User: The target is the bacterial flagellar protein FlgN: MTAQNLPSFELEALHTLLEQEFEFLKKQDFKSFEELQHKKQDLLNLLVDEIGGKDPEITPEAIQELIKENQELSNRLIECQNLQKRNESLINQKLNTIQEALSSLGFQDMMKNKDTYEHLNKKSK

The starting binder is a nanobody: QVQLVESGGGLVQAGGSLRLSCAASGFDRRRRAIAWYRQAPGKEREWVAAINYVIDYKKYADSVKGRFTISRDNAKNTVYLQMNSLKPEDTAVYYCYVRSSRDYWGQGTQVTVSA

A model of the two together, with the target as the first chain:
């Protein structure tokens, strides 16, 4: 591995983080899950910086083209996207379970829990 | 801006161990990774190990897997390379490398493994 392969290394780290996230969700360890979200954002920022280099004019579209030109990076990104979708599905499942329990008890204030998790879902990528 | 100082090199018998340290000073907000490279006499510099700054994700060259361990202590801003079961082929100058806003290299530390 050379210094030029650092974008692939960062994607491997992201893959590892997403598997850790899944384990925390399965265990219902939401404190660790929440702490991991800051690290996920940090890794995403580093990945963008690694792929774009020092080009201050680099655009999201140019970064996407650079990834598409490298089959290994593309495959690793697709794997990470699939893991993210899996984890989002599990989050949504747990939210629906909570809402169904509240409805069974006669409580109709479902907005509070929904707003919290919708913000998390919108930041995922 | 970032300054790297390696230490811990020396002379050791084959089968022995050494622990290298890389102390970083200065600031660069876009640190991406820390790695160890080595350069044997008459050879090109080669990558040895890397560690991610954000999570404890590590990767090693095939020639050192199972013998070398990279680790970091963020509070001390220091990265370590534990080298066990050393072989004469591990003889080289070892360099710490940080990729940030630019590439930063340390001065190197000599490791010599005698047969």
């Amino acid at each position: 591995m050379t210094a030029q392969n650092l974008p692939s290394f960062e994607l491997e780290a992201l893959h590892t983080l997403l598997e850790q996230e899944f384990e925390f969700l399965k265990k219902q360890d939401f404190k660790s899950f929440e702490e991991l979200q800051h690290k996920k954002q940090d890794l995403l920022n580093l990945l963008v910086d690694e792929i774009g280099g020092k080009d201050p004019e680099i655009t999201p579209e140019a970064i996407q083209e650079l990834i598409k030109e490298n089959q290994e990076l593309s495959n690793r990104l697709i794997e990470c996207q699939n893991l993210q979708k899996r984890n989002e599905s599990l989050i949504n499942q747990k939210l629906n379970t909570i809402q169904e329990a509240l409805s069974s008890l006669g409580f109709q204030d479902m907005m509070k829990n929904k707003d919290t998790y919708e913000h998390l879902n919108k930041k995922s990528k | 801006q970032v300054q790297l100082v390696e230490s811990g090199g020396g002379l050791v018998q084959a089968g022995g161990s050494l622990r290298l340290s890389c102390a970083a000073s200065g600031f660069d907000r876009r640190r991406r990774a820390i790695a160890w490279y080595r350069q044997a006499p008459g050879k090109e510099r080669e990558w040895v190990a890397a560690i991610n700054y954000v999570i404890d994700y590590k990767k090693y060259a095939d020639s050192v897997k199972g013998r070398f361990t990279i680790s970091r202590d963020n509070a001390k801003n220091t990265v370590y390379l534990q080298m066990n079961s050393l072989k004469p082929e591990d003889t080289a100058v070892y360099y710490c490398y940080v990729r940030s806003s630019r590439d930063y290299w340390g001065q190197g530390t000599q490791v010599t493994v005698s047969a």

Where do they meet?

Advisor: The interfaces described here are computer models, and every binding effect is predicted from them, not measured. Numbering runs sequentially along each chain, without an antibody scheme.

The site is mostly helical. The binder's CDR2 loop covers a hydrophobic patch including target Phe9, Ala13, Leu17 and Leu43, bordered by the acidic Glu10, Glu12 and Asp42. CDR1 arginines pair with target Asp49 and Glu50, while the framework and CDR3 meet the target's N-terminal end. Each round is compared with the parent, the best design so far.

User: What happens with Arg30→Trp and Arg32→Tyr in CDR1, plus Lys59→Arg in CDR2?

Advisor: The variant comes out far behind in the prediction. In the parent, binder Arg30, Arg32 and Lys59 form salt bridges with target Asp49, Glu50 and Glu12, respectively. The variant cannot be placed reliably, but removing positive charges beside an acidic surface is a plausible cost.

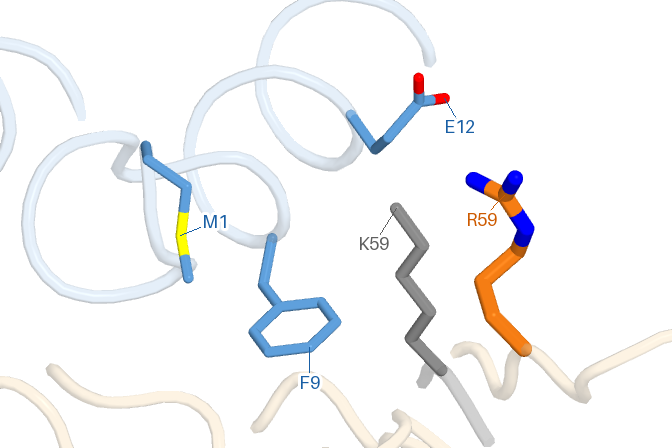
Lys59→Arg beside target Met1, Phe9 and Glu12, with the old side chain gray, the new one orange and target residues blue. The close-ups each come from a single predicted structure, whose polar contacts are dashed; the discussion ignores those that don't recur across predictions.

User: And Ile55→Phe and Lys59→Arg in CDR2, with Arg102→Asn in CDR3?

Advisor: The calculation disfavors them. Binder Ile55 nestles among target Ala13, Thr16, Leu17 and Lys39, whereas Arg102 has no lasting contact. A rigid ring may fit that space poorly, though there is no dependable model of the variant to confirm it.

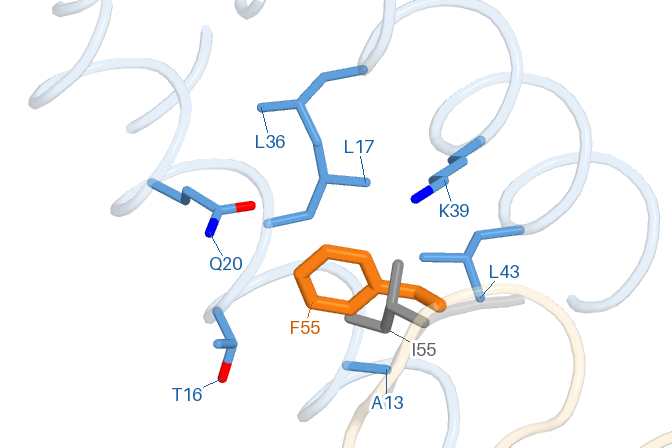
Ile55→Phe among target Ala13, Thr16, Leu17 and Lys39.

User: What about Val54→His and Tyr57→Arg in CDR2, with Arg102→Val?

Advisor: The predicted effect is strongly negative. Binder Val54 rests against target Lys39, Asp42 and Leu43. Binder Tyr57 covers target Phe9, Glu12 and Ala13 and hydrogen-bonds to Glu12. The new arrangement is uncertain, but more polar side chains could spoil the packing at both spots.

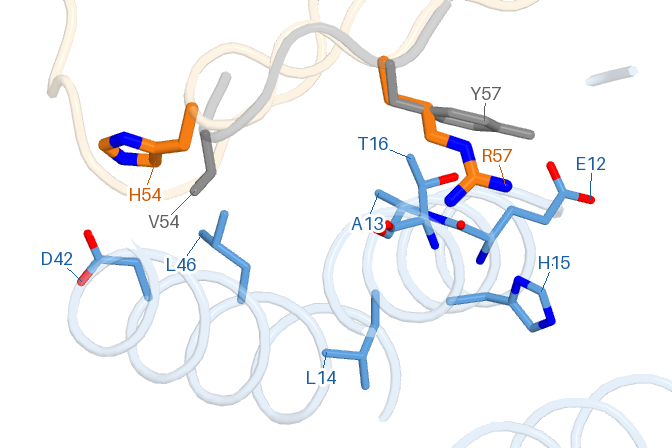
Val54→His and Tyr57→Arg, laid onto the parent's pose, near target Glu12, Ala13, Asp42 and Leu46.

User: How do Ile55→Val, Tyr57→Phe and, in CDR3, Arg99→Tyr fare?

Advisor: This design is predicted to bind more weakly. Valine shortens the binder's reach at 55, phenylalanine lacks the hydroxyl for bonding to target Glu12, and tyrosine replaces an arginine lying against target Leu6. With no trustworthy pose, these possible costs cannot be separated.

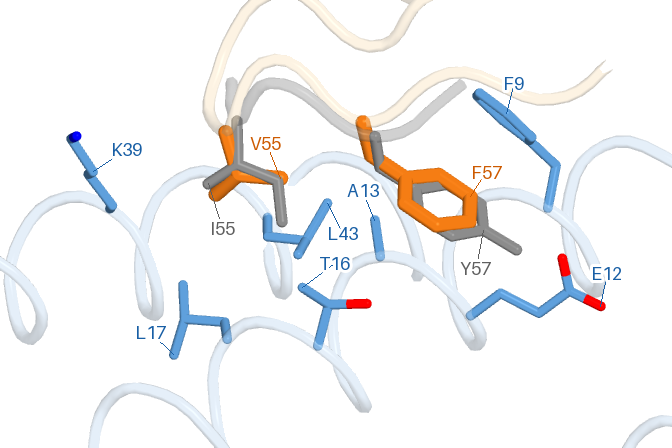
Ile55→Val and Tyr57→Phe with target Phe9, Glu12, Ala13 and Leu17.

User: What does Arg99→Phe do alone?

Advisor: The prediction is essentially unchanged, so the parent stays. The ring leans on target Leu6 as the arginine does, while binder Tyr97 loses contact with target Ala3. The charge at 99 seems dispensable here.

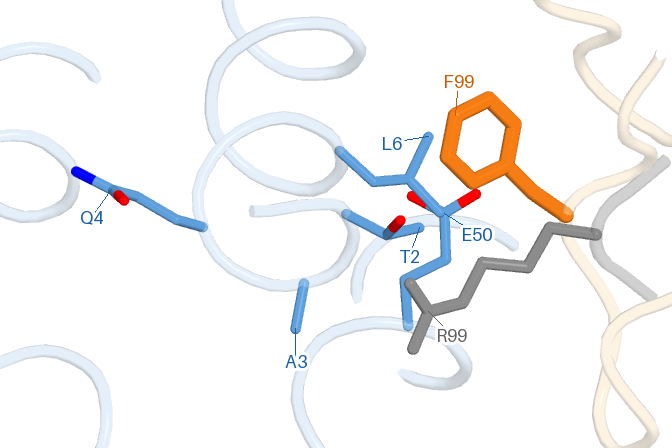
Arg99→Phe near target Ala3, Leu6 and Glu50.

User: And Tyr57→Asn alone?

Advisor: It is heavily disfavored by the calculation, and no clear binding geometry emerges. This round isolates binder position 57. Asparagine can hydrogen-bond, but it is probably too small to cover target Phe9 and Ala13 while reaching Glu12.

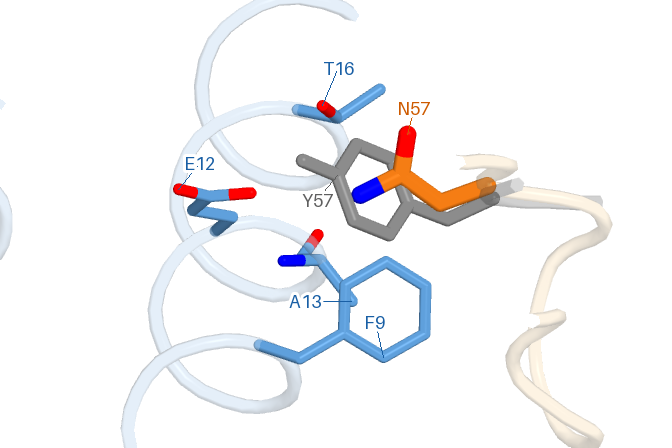
Tyr57→Asn facing target Phe9, Glu12, Ala13 and Thr16.

User: Suppose Tyr57→Asp comes with Tyr97→Trp and Ser101→Thr in CDR3?

Advisor: Predicted binding is much weaker. In the parent, binder Tyr97 meets target Ala3 and binder Ser101 grazes target Lys54; the variant's contacts are unresolved. Aspartate at 57 removes the ring and would bring negative charge toward target Glu12, which may be enough to explain the loss.

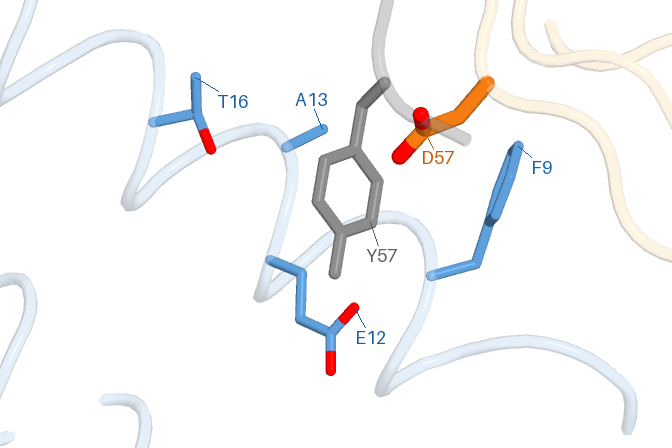
Tyr57→Asp beside target Phe9, Glu12, Ala13 and Thr16.

User: What of Val54→Ile, Ser101→Asn and Arg102→Gly?

Advisor: This variant comes out far ahead in the prediction and becomes the parent. Binder Ile54 keeps valine's contacts with target Lys39, Asp42 and Leu43 and, being a carbon larger, also reaches Leu46. Elsewhere, binder Arg31 gains a salt bridge to target Asp42, and binder Tyr57 extends to target Thr16. In CDR3, a faint touch on target Lys54 passes from 101 to 102. Fuller hydrophobic packing at 54 is an appealing explanation, but no substitution is isolated.

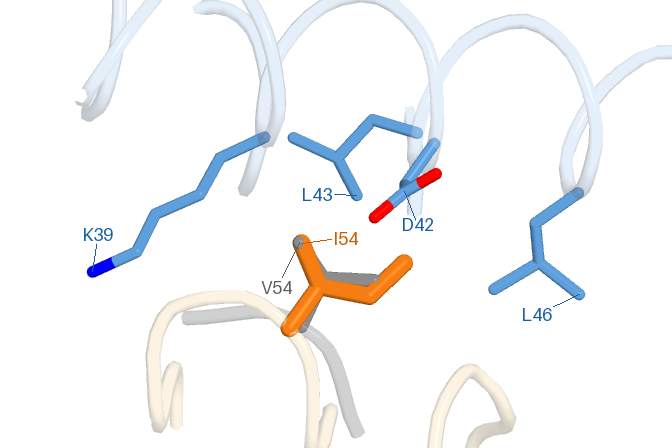
Val54→Ile among target Lys39, Asp42, Leu43 and Leu46.

User: On that parent, what do Ala50→Ser and Ile51→Val in CDR2 do with Tyr97→Asn?

Advisor: Their predicted effect is sharply negative. Binder residue 50 still presses on target Phe9, and 51 still skims it, but Asn97 gives up tyrosine's packing on target Ala3 and Leu6. Binder Arg31 loses its salt bridge, and Arg99 shifts from target Glu50, its partner in this parent, to Leu6. Losing the ring at 97 may loosen the wider interface.

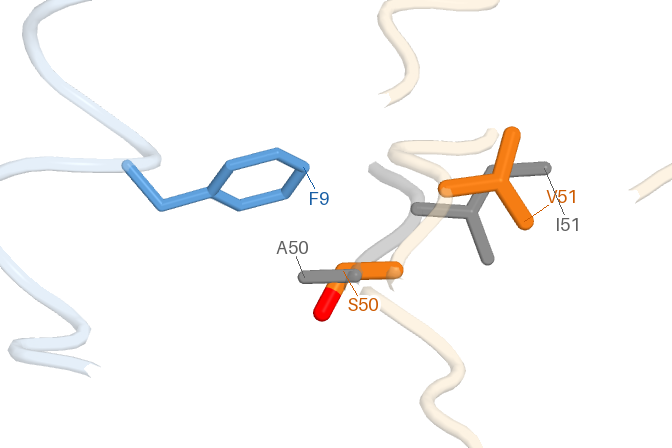
Ala50→Ser and Ile51→Val next to target Phe9.

User: And Ile51→Asp, Tyr57→Ser and Tyr97→Glu?

Advisor: They fall far behind in the prediction, without a reliable pose. The binder loses the rings covering target Phe9 and Leu6 and adds negative charge near an already acidic site. Either could hurt.

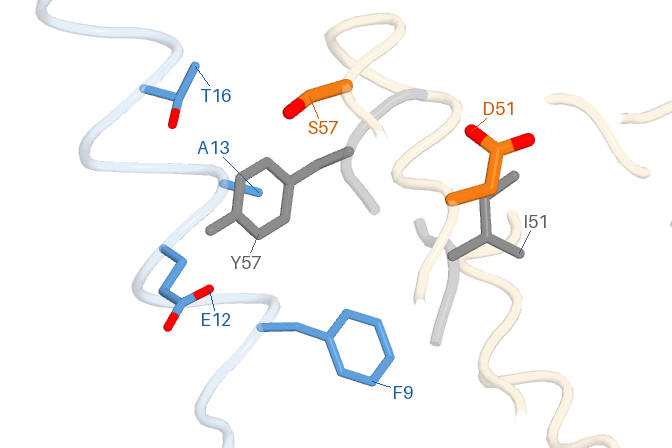
Tyr57→Ser and Ile51→Asp with target Phe9, Glu12, Ala13 and Thr16.

User: How does Ala33→Ser in CDR1 compare?

Advisor: It is favored by the calculation and carried forward. Binder Ser33 keeps alanine's contact with target Phe9 and adds a hydrogen bond to Glu10, while binder Asn52 gains packing on target Ala13. The gain belongs to this substitution, probably because a small hydroxyl can satisfy the carboxylate without crowding the neighboring ring.

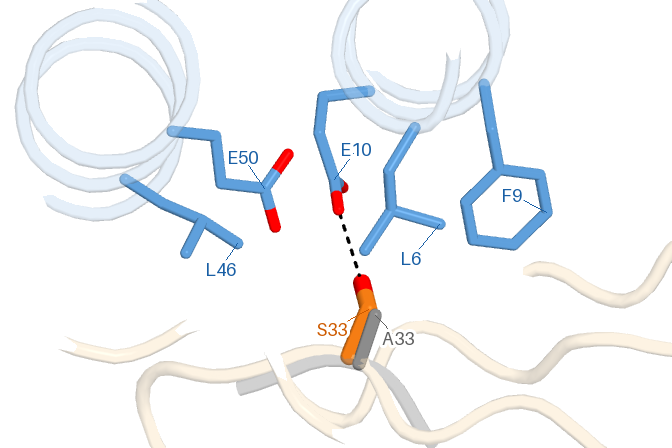
Ala33→Ser near target Leu6, Phe9 and Glu10.

User: What about Arg31→Lys in CDR1, Tyr53→Leu in CDR2 and Arg99→Phe?

Advisor: The design is predicted to bind more tightly and takes over as parent. Binder Phe99 trades arginine's hydrogen bond to the target Glu50 backbone for broader packing across Asp49, Glu50 and Gly53. Binder Lys31 still touches target Asp42 but without the salt bridge, and position 53 stays off the interface. Arg99→Phe is neutral in the starting design, where it meets target Leu6, so either its setting matters or the other substitutions contribute.

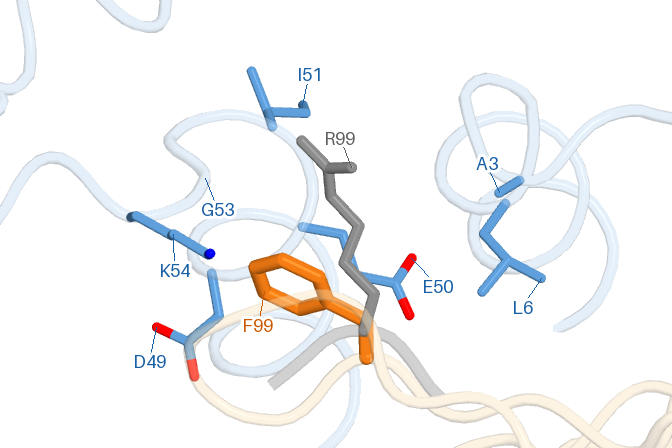
Arg99→Phe with target Leu6, Asp49, Glu50 and Gly53.

User: And Gly102→Ala?

Advisor: It comes out level in the prediction and is not kept. Either residue only brushes target Lys54. Binder Lys31 gains a salt bridge to target Asp42 while binder Tyr57 slips off target Thr16, perhaps offsetting each other.

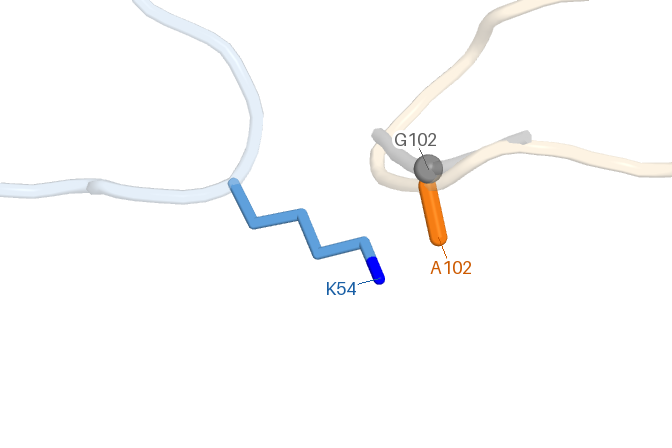
Gly102→Ala beside target Lys54.

User: What follows from Ile51→Glu, Tyr57→His and Phe99→Trp?

Advisor: The calculation disfavors this set. Binder His57 still covers target Phe9, Glu12 and Ala13, but hydrogen-bonds to Thr16 instead of Glu12. Binder Trp99 and Glu51 reach nothing new, and Arg32 loses the salt bridge it makes to target Asp49 in this parent. The lost polar contacts or the added negative charge could be responsible.

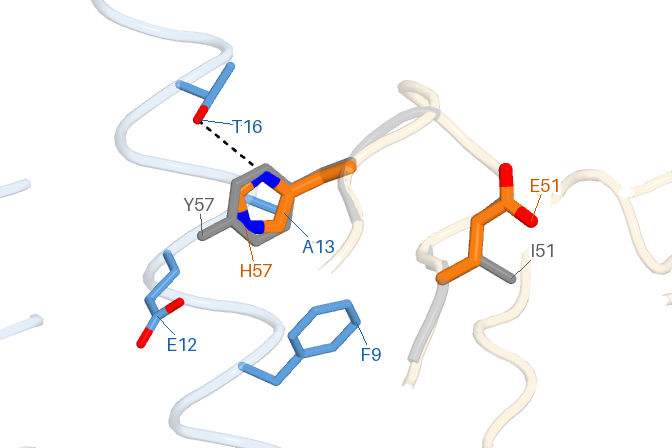
Tyr57→His and Ile51→Glu near target Phe9, Glu12, Ala13 and Thr16.

User: How about Lys31→Thr, Arg32→Asp and Ile54→Val?

Advisor: Much weaker binding is predicted, and the variant's placement is uncertain. In the parent, binder Arg32 and Ile54 both lie against target Leu46, and binder Lys31 against target Asp42. Aspartate at 32 would turn attraction to target Asp49 into repulsion, while the shorter side chains probably sacrifice packing.

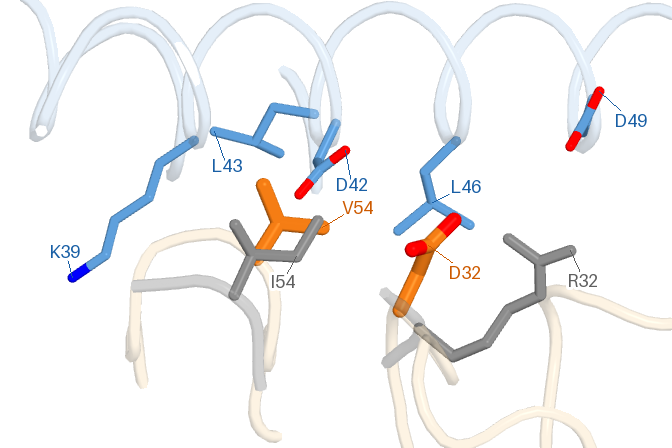
Ile54→Val and Arg32→Asp, laid onto the parent's pose, with target Asp42, Leu43, Leu46 and Asp49.

User: What if Ser33→Ala, Phe99→Arg and Gly102→Arg restore those starting residues?

Advisor: The predicted effect is negative. Binder Ala33 loses the hydrogen bond to target Glu10, a likely cost given serine's earlier result. Binder Arg99 regains its backbone bond to target Glu50 but leaves Asp49 and Gly53. Binder Arg102 finds no stable partner, and Tyr97 comes away from target Ala3.

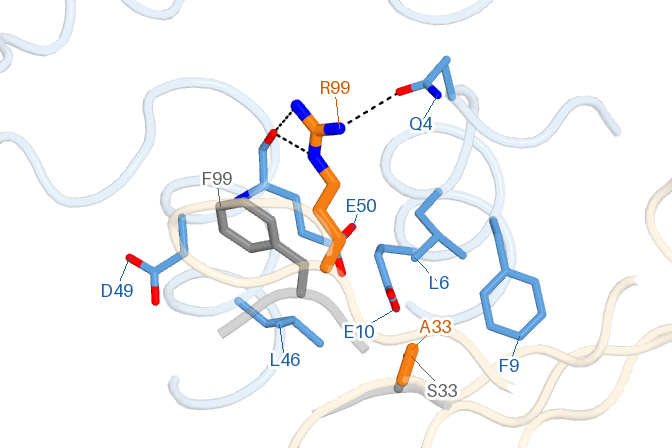
Phe99→Arg and Ser33→Ala with target Phe9, Glu10, Asp49 and Glu50.

User: And Asn52→Tyr, Ile55→Leu and Tyr57→Phe, all in CDR2?

Advisor: They come out far behind in the prediction. Binder Tyr52 reaches target Leu43 and Leu46 but forfeits the hydrogen bond to Glu10. Binder Phe57 keeps its packing without the bond to target Glu12, and binder Leu55 loses target Ala13 and Thr16. Binder Arg32 also leaves target Leu46 and Asp49, and binder Ile54 leaves target Asp42. Extra hydrophobic bulk apparently cannot make up for lost polar contacts and fit.

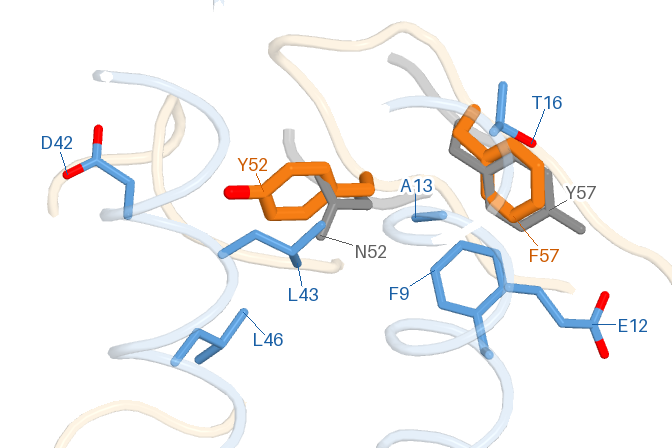
Tyr57→Phe and Asn52→Tyr among target Phe9, Glu12, Leu43 and Leu46.

User: What do Phe99→Lys, Asn101→Gly and Gly102→Arg do to CDR3?

Advisor: The predicted effect is neutral, and the parent stands. Binder Lys99 lies against target Pro7 and Glu50, leaving Asp49 and Gly53. Binder Gly101 makes backbone-to-backbone hydrogen bonds with target Asp49 and Glu50, while Arg102 has no steady partner. Binder Ser100 bonds to target Asp49 and binder Lys31 pairs with target Asp42, but binder Arg32 nears the like-charged target Lys54. Gains and losses seem to balance.

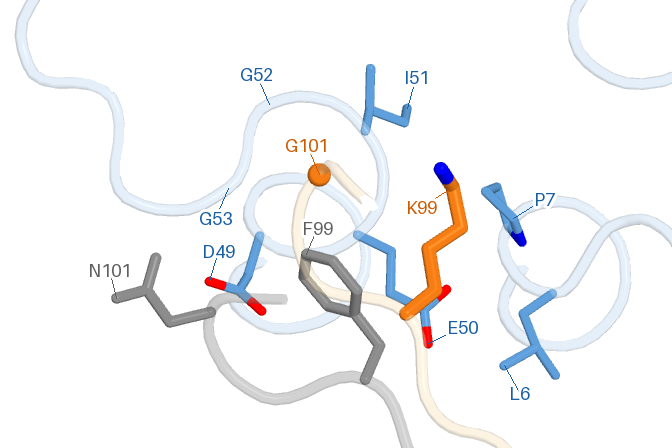
Phe99→Lys and Asn101→Gly near target Pro7, Asp49, Glu50 and Gly53.

User: And Arg32→Lys?

Advisor: The calculation finds little difference, so arginine stays. Binder Lys32 loses the salt bridge to target Asp49 and only grazes Leu46. The contacts do not explain why this is tolerated, though positive charge alone may suffice.

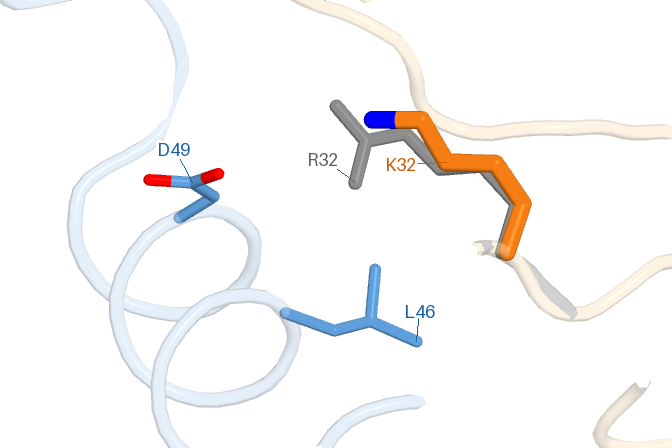
Arg32→Lys beside target Leu46 and Asp49.

User: Which design is best overall?

Advisor: The best carries Arg31→Lys, Ala33→Ser, Tyr53→Leu, Val54→Ile, Arg99→Phe, Ser101→Asn and Arg102→Gly. Its interface is confidently modelled, and it is predicted to bind much more tightly than the start. Its sequence is: QVQLVESGGGLVQAGGSLRLSCAASGFDRRKRSIAWYRQAPGKEREWVAAINLIIDYKKYADSVKGRFTISRDNAKNTVYLQMNSLKPEDTAVYYCYVFSNGDYWGQGTQVTVSA

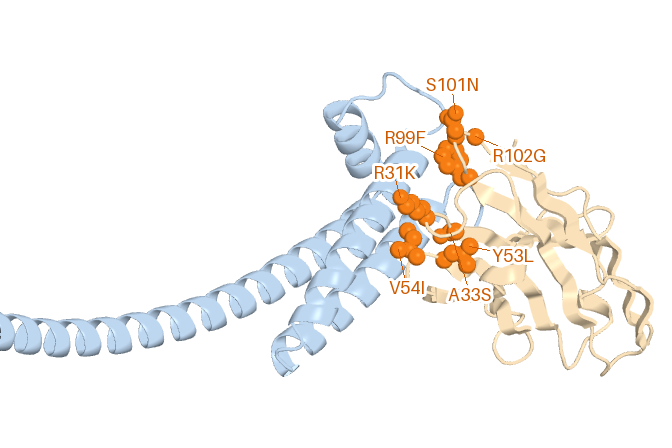
The whole final complex, with the target pale blue, the binder pale orange and side chains that differ from the start as orange spheres.

User: So what does this target want from a binder?

Advisor: The predictions favor close packing on the hydrophobic helical patch, with hydrogen bonds to the acids around it. The clearest evidence is for binder Tyr57, which covers target Phe9 and bonds to Glu12, and binder Ser33, whose small hydroxyl reaches target Glu10.

Combined substitutions suggest keeping the binder's polar Asn52 beside target Glu10, branched Ile54 and Ile55 against the target's leucines, and aromatic Tyr97 over target Ala3 and Leu6. Binder position 32 accepts either arginine or lysine. Positions 99, 101 and 102 look more forgiving, with phenylalanine packing and a more polar, backbone-bonded loop faring alike.

The calculations disfavor every variant that replaces Tyr57 or Ile55, removes the positive charge at 32, or adds an acidic residue, although most of those changes come bundled with others.